The target is a bacterial sulfurtransferase of the TusA family: MRKTLDCTGLQCPLPVAKTSMALRRLEPGDELEVVCTDPGSLSDIPTLAEDLGHTVVSATDEGDRQVFVIRVAG

The starting binder is a 123-residue nanobody: QVQLVESGGGLVQAGGSLRLSCAASGAGAPQVASTWFRQAPGKEREFVAAVLWFNDFKTYLPSVKGRFTISRDNAKNTVYLQMSSLKPEDTAVYYCGGLFEDEEDEDEYEYYWGQGTQVTVSS

Predicted complex (target, then binder):
Amino acid sequence: MRKTLDCTGLQCPLPVAKTSMALRRLEPGDELEVVCTDPGSLSDIPTLAEDLGHTVVSATDEGDRQVFVIRVAG
Amino acid sequence: QVQLVESGGGLVQAGGSLRLSCAASGAGAPQVASTWFRQAPGKEREFVAAVLWFNDFKTYLPSVKGRFTISRDNAKNTVYLQMSSLKPEDTAVYYCGGLFEDEEDEDEYEYYWGQGTQVTVSS
């Protein structure tokens, strides 16, 4: 199962806070797609996911937005 | 109603240290994150540091990483920003921010901000 979290237009700490909360509500093997526009998210989202023990499936910098996919650890 | 009160600002020479404090009161819902922002004259408000409450994840503005440390004392409902190796470009009004769950909708959040405390770093 993959769920999308829209963090466009949000600045720190909202993307990391919302991502943390969303990951808590998912089950092992689920995926969370996070879409951000704040440049700090390029570092913060992957770092958060790895610190929580999850897998960063992809991290894409599209210039005007960043898209991350995180798989919840089982 | 949540109230955030900052203290600890002042005038300090370059290379010096200050510790800012932010005490929270009046919360009716769980706190999600604590933040520090700053605003220098003629500039937009700039994120400085944040800590997430339930997992203690911390993030910093790159230019202050290694010099500033955000921490909290849950017993006192207080968040700190320890600033060291201060530079003139750190001169700004520093604001404490709090992100809380909405009392009526736990999927929504409410922001609260303090009054700001002036930090001036002289060369």

The site is mostly helical. Target residues Cys12, Pro13, Leu14, Val16, Ala17, Met21, Leu48 and Leu52 offer nonpolar surface, while Lys18, Arg24 and Arg25 bring positive charge and Asp44 negative. Numbering runs sequentially along each chain, with no antibody scheme applied.

All structures and outcomes here are computed predictions, and none has been checked in the lab. Each variant is built on, and compared with, the best design so far, called the template.

Would Phe54→Asp hurt binding, given that this CDR2 ring lies against the target's Ser20, Met21 and Arg24? No, it is predicted to help. Asp54 trades that packing for a salt bridge with Arg24, and a carboxylate probably suits this charged spot better than a greasy ring. This variant becomes the template.

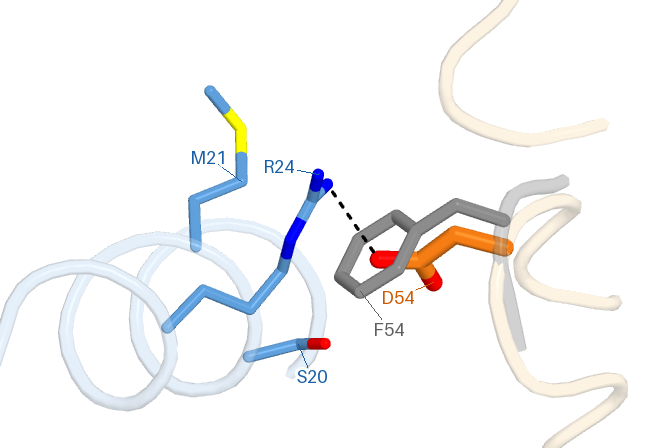
Phe54→Asp, with the old side chain in gray, the new one in orange, and target residues Ser20, Met21 and Arg24 in blue. Each close-up shows one of several predicted models, with close polar atoms joined by dashes; some don't hold up in repeat predictions, and the text doesn't count them.

Which way does binding move with Phe57→Leu + Thr59→Ser + Asp107→Ser + Tyr111→Phe? In the template, Phe57 covers the target's Val16, Asp44, Thr47 and Leu48, and Thr59 hydrogen-bonds to that same Asp44. Asp107 pairs with target Arg25, while Tyr111 grazes target Pro13. Predicted binding moves sharply downward, so the template stays. The variant has no reliable pose to inspect, though losing a broad ring and a salt bridge together is a plausible cause.

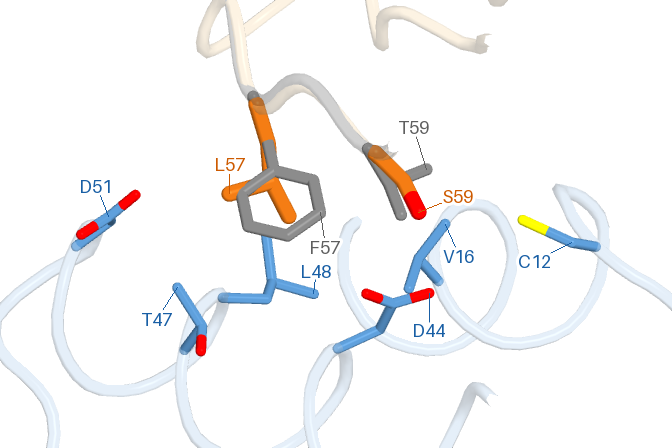
Phe57→Leu + Thr59→Ser laid onto the template's pose, near target Val16, Asp44, Thr47 and Leu48.

Is Leu52→Gly + Asp107→Trp affinity-enhancing, affinity-reducing or neutral? The binder's Leu52, in CDR2, rests on target Val16 and Ala17, and Asp107, in CDR3, bridges to target Arg25. The pair is predicted to be strongly affinity-reducing and is dropped. Again the binder cannot be placed with confidence. Glycine has no side chain to bury and tryptophan has no charge to offer, so either could be responsible.

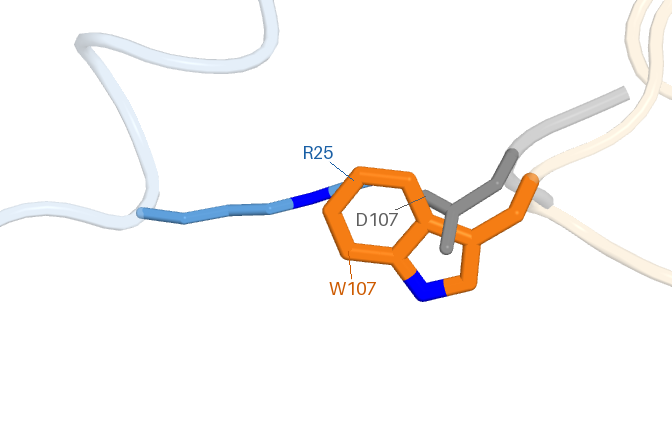
Asp107→Trp superimposed on the template's pose, beside target Arg25.

Tighter, looser or the same for Leu99→Tyr, where the CDR3 leucine touches target Leu14? About the same, by prediction. The tyrosine reaches target Pro13 as well as Leu14, so there seems to be room for a ring but little reward for it. The template keeps Leu99.

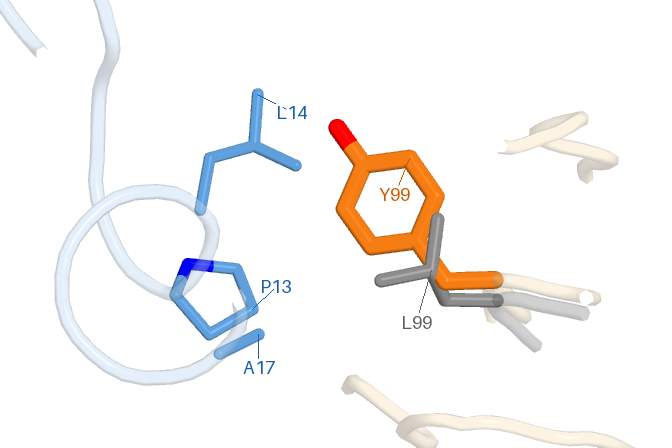
Leu99→Tyr with target Pro13, Leu14 and Ala17.

Would Leu52→Val + Asn55→Ile weaken the binder's hold? Its Leu52 sits on target Val16 and Ala17, while Asn55 hydrogen-bonds to target Ser20 and leans on the target's own Leu52. Yes, it is predicted to hurt, and neither mutation is kept. Both new side chains retain their packing partners, but isoleucine cannot make the hydrogen bond. That loss may explain the result, as may valine's shorter reach.

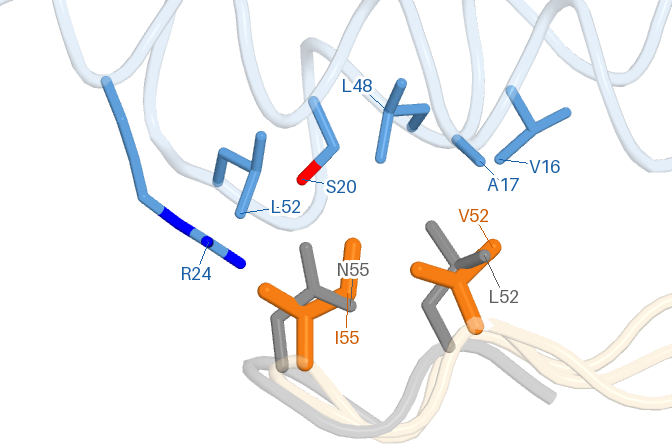
Leu52→Val + Asn55→Ile, with the target's Val16, Ala17, Ser20 and Leu52.

In which direction does Ala33→Met + Asn55→His take binding? Ala33, in CDR1, has no steady partner, and Asn55 still meets target Ser20 and Leu52. The prediction is upward, making this the new template.

Met33 stretches across target Pro13, Val16 and Ala17. His55 gives up the Ser20 bond for one to the backbone of target Asp51, and lies against that residue and target Leu52. Nearby, the binder's Leu52 shifts from target Val16 and Ala17 to Ser20, and framework Phe37 and Phe47 take over from Thr35 on target Pro13. Better filling of the nonpolar patch and the new hydrogen bond could both contribute.

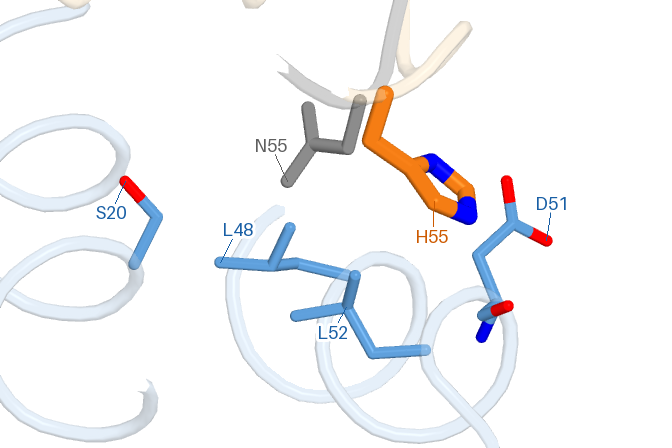
Asn55→His among target Ser20, Leu48, Asp51 and Leu52.

How should Thr35→Ala + Asp107→Gln be classed: enhancing, reducing or neutral? Thr35 now only brushes target Pro13, and Asp107 holds its salt bridge to target Arg25. The computed effect is affinity-reducing, so the template stands. Ala35 still skims Pro13 and Gln107 still touches Arg25, but the charge pairing is gone, as is the one from the binder's Glu106. Those lost bridges are the likelier cause, although the two mutations are not separated.

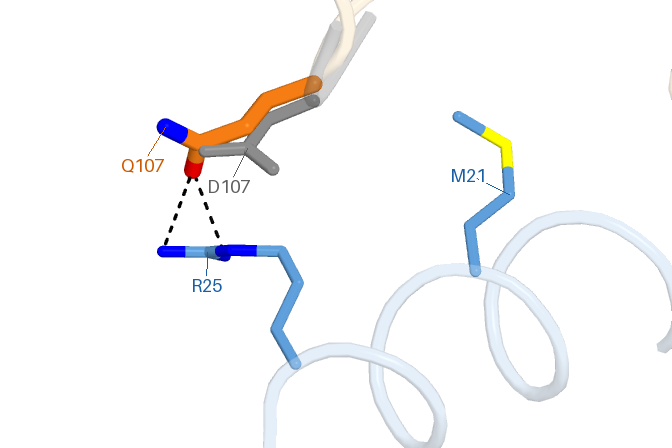
Asp107→Gln next to target Met21 and Arg25.

What is the verdict on Pro30→Arg + Tyr109→Ile: tighter, looser or unchanged? Pro30 in CDR1 makes no lasting contact, whereas Tyr109 in CDR3 spans target Leu14, Lys18 and Met21. Binding is predicted to be tighter, and both mutations are carried forward.

Ile109 keeps only the Met21 contact, while target Lys18 gains a salt bridge from binder Glu108 and a backbone hydrogen bond with binder Asp107. Removing the bulky ring may let this acidic loop approach the lysine. Arg30 settles against target Arg24 despite their like charges. Arginines can stack, but this variant does not show whether that helps here.

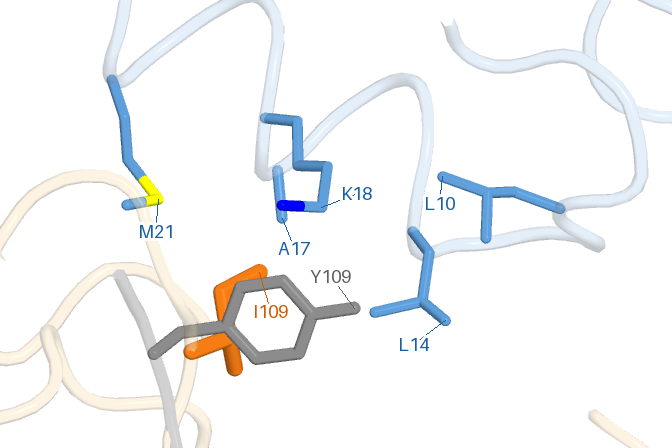
Tyr109→Ile with target Leu14, Ala17, Lys18 and Met21.

Would Glu106→Pro cost the binder anything? This CDR3 glutamate engages target Arg25 through packing, a salt bridge and a backbone hydrogen bond. No, the prediction shows no real effect, and the template is left alone. Pro106 retains just the backbone bond. Perhaps the charge is dispensable while the binder's Asp107 is there to pair with Arg25.

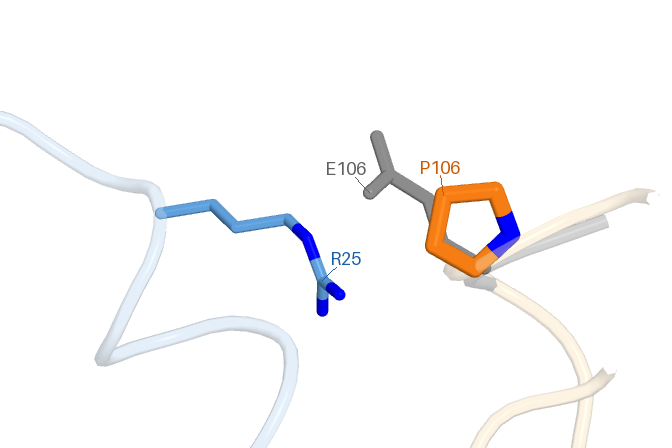
Glu106→Pro beside target Arg25.

Where does binding go with Met33→Phe, given that the methionine lies over target Pro13, Val16 and Ala17? Steeply downward in the prediction, so Met33 stays. The ring touches the same residues, and binder Thr35 regains Pro13. Elsewhere, though, the binder's Arg30, Val32 and Phe57 lose their packing against target Arg24, Ala17 and Asp44, respectively. A rigid ring probably props apart surfaces that flexible methionine fits between.

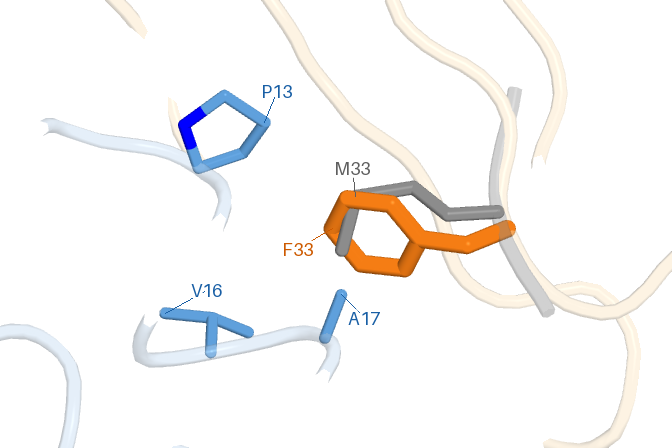
Met33→Phe against target Pro13, Val16 and Ala17.

Does Gln31→Arg + Ser34→Gly + Lys58→Thr + Glu106→Pro enhance affinity, reduce it or leave it alone? Of these binder residues, only Glu106 has a steady target partner, Arg25. The set is predicted to enhance affinity and becomes the template. Pro106 keeps the backbone bond and packing with Arg25, binder Ile109 picks up target Leu14, and the other new residues make no regular contact. Since Glu106→Pro alone is neutral, the gain presumably involves the others, perhaps through loop shape. The contacts do not settle it.

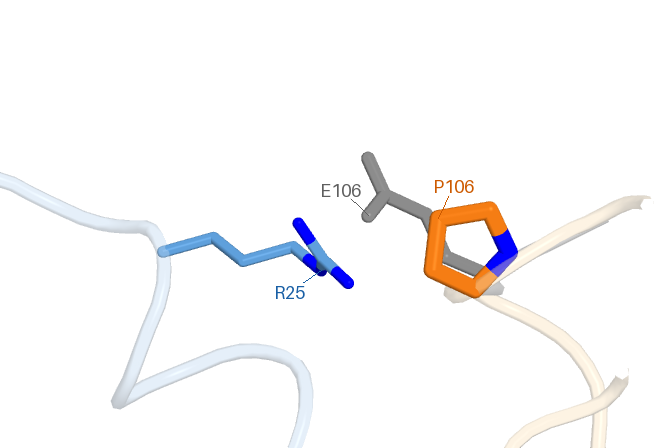
Glu106→Pro with target Arg25.

Is binding tighter, looser or the same with Arg30→Leu + Arg31→Lys? Arg30 lies alongside target Arg24, and Arg31 has no consistent partner. It is predicted to be much looser, and the variant is set aside. Neither new residue holds a target contact, and binder Glu108 loses its bridge to target Lys18. That change over in CDR3 hints that these CDR1 residues influence how the whole binder sits.

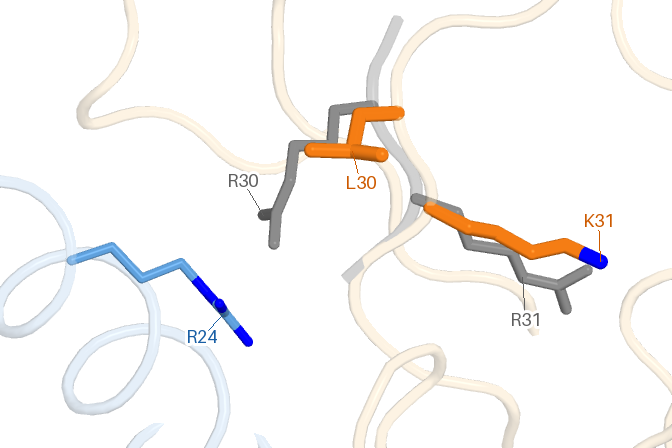
Arg30→Leu + Arg31→Lys near target Arg24.

Would Arg30→Glu + Met33→Pro harm the interaction? Arg30 touches target Arg24, and Met33 covers target Pro13, Val16 and Ala17. Yes, it is predicted to hurt badly, so the template is unchanged. Glu30 finds no steady contact, despite carrying the opposite charge to Arg24, and Pro33 merely grazes target Met21. Nearby packing reshuffles, with binder Val32 leaving target Ala17 and Met21. Proline likely uncovers the nonpolar patch and may bend CDR1, but the glutamate's share is unknown.

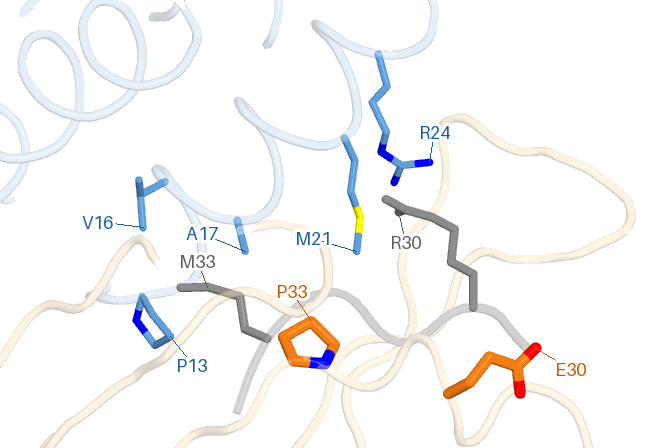
Arg30→Glu + Met33→Pro with target Pro13, Val16, Ala17, Met21 and Arg24.

Does binding rise, fall or stay flat with Arg31→Tyr + Asp102→Ser, at CDR1 and CDR3 positions that make no steady target contact? It is predicted to fall, and the pair is discarded. The replacements make none either. Binder Arg30 loses its packing on target Arg24 while binder Leu99 gains target Leu14, which suggests an indirect effect without really explaining it.

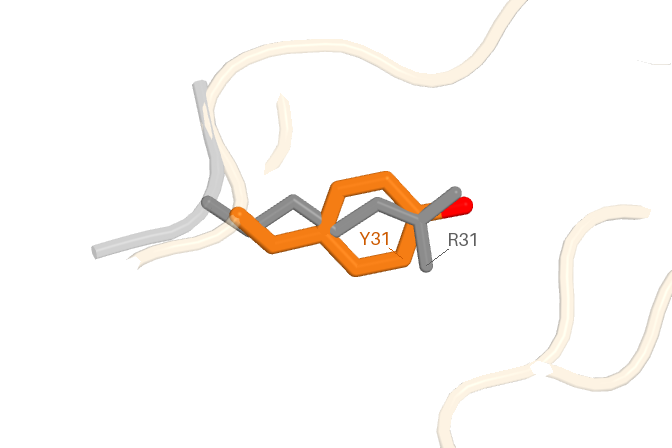
Arg31→Tyr, with no target residue close enough to draw.

Which category fits Asp54→Ile + Phe57→Leu: enhancing, reducing or neutral? By now Asp54 only just reaches target Arg24, while Phe57 still spans target Val16, Asp44, Thr47 and Leu48. Modelled affinity is greatly reduced, and the template holds. Ile54 remains marginal, and Leu57 touches only target Leu48 and Asp51. The binder's Thr59 also loses packing on target Asp44, and its Arg30 leaves target Arg24. Leucine probably cannot cover what the ring does, though removing the charge at position 54 may matter too.

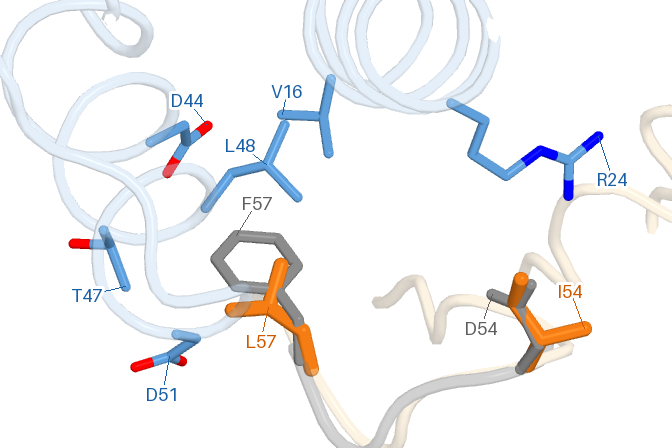
Asp54→Ile + Phe57→Leu with target Val16, Arg24, Asp44, Thr47, Leu48 and Asp51.

Tighter, looser or no different with Phe100→Tyr, at a CDR3 position lacking any regular target contact? The prediction is about the same, so Phe100 stays. The added hydroxyl finds no partner on the target, and binder Tyr111 slips off target Leu14 at no apparent cost.

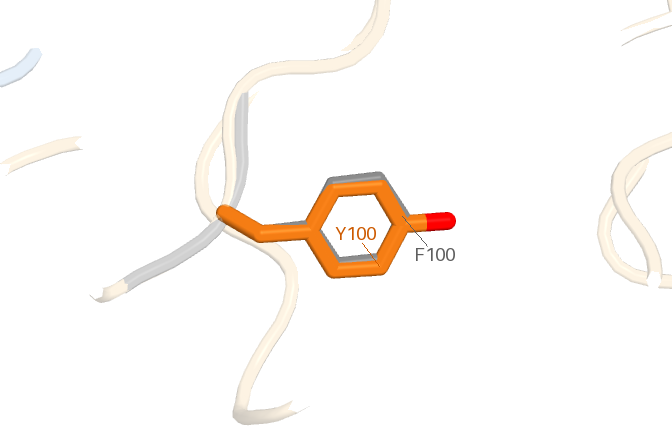
Phe100→Tyr, with no target residue near enough to show.

The best design is the one reached with Gln31→Arg + Ser34→Gly + Lys58→Thr + Glu106→Pro, which also inherits Arg30, Met33, Asp54, His55 and Ile109. It has a confidently modelled interface and is predicted to bind far better than the start: QVQLVESGGGLVQAGGSLRLSCAASGAGARRVMGTWFRQAPGKEREFVAAVLWDHDFTTYLPSVKGRFTISRDNAKNTVYLQMSSLKPEDTAVYYCGGLFEDEEDPDEIEYYWGQGTQVTVSS

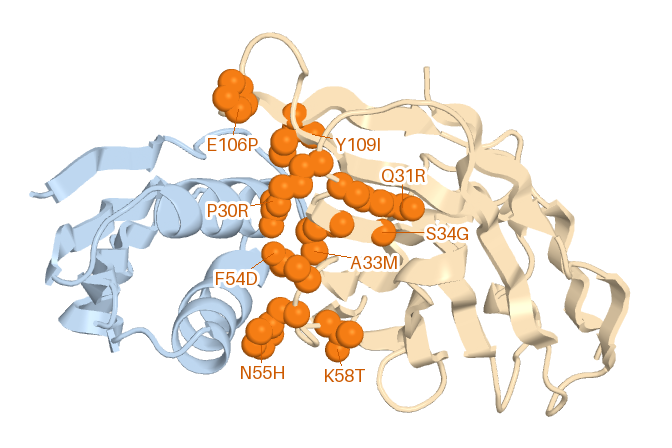
The final complex, with the target in pale blue, the binder in pale orange and the side chains that differ from the start as orange spheres.

So what does this target want? On its Pro13, Val16 and Ala17 patch, the predictions favor a flexible nonpolar side chain, methionine, at binder position 33, supported by Val32, Phe37, Phe47 and Ala50. Along the target's stretch from Asp44 to Leu52, they favor an aromatic Phe57 flanked by the hydrogen-bonding His55 and Thr59. The best design also keeps leucine at binder position 52 and covers target Leu14 with Ile109 and Tyr111.

Around the target's Lys18 and Arg25, the predictions favor an acidic CDR3: Glu108 pairs with the lysine, and Glu101 and Asp107 with the arginine, while position 106 can manage without a charge. Near target Arg24, aspartate is preferred to phenylalanine at binder position 54, although its salt bridge does not persist.

The clearest thing to avoid is phenylalanine at binder position 33. Variants that shrink the binder's Leu52 or Phe57, neutralize Asp107, put proline at 33, or replace Arg30 or Arg31 are also all predicted to bind worse, though each of those changes comes bundled with another mutation.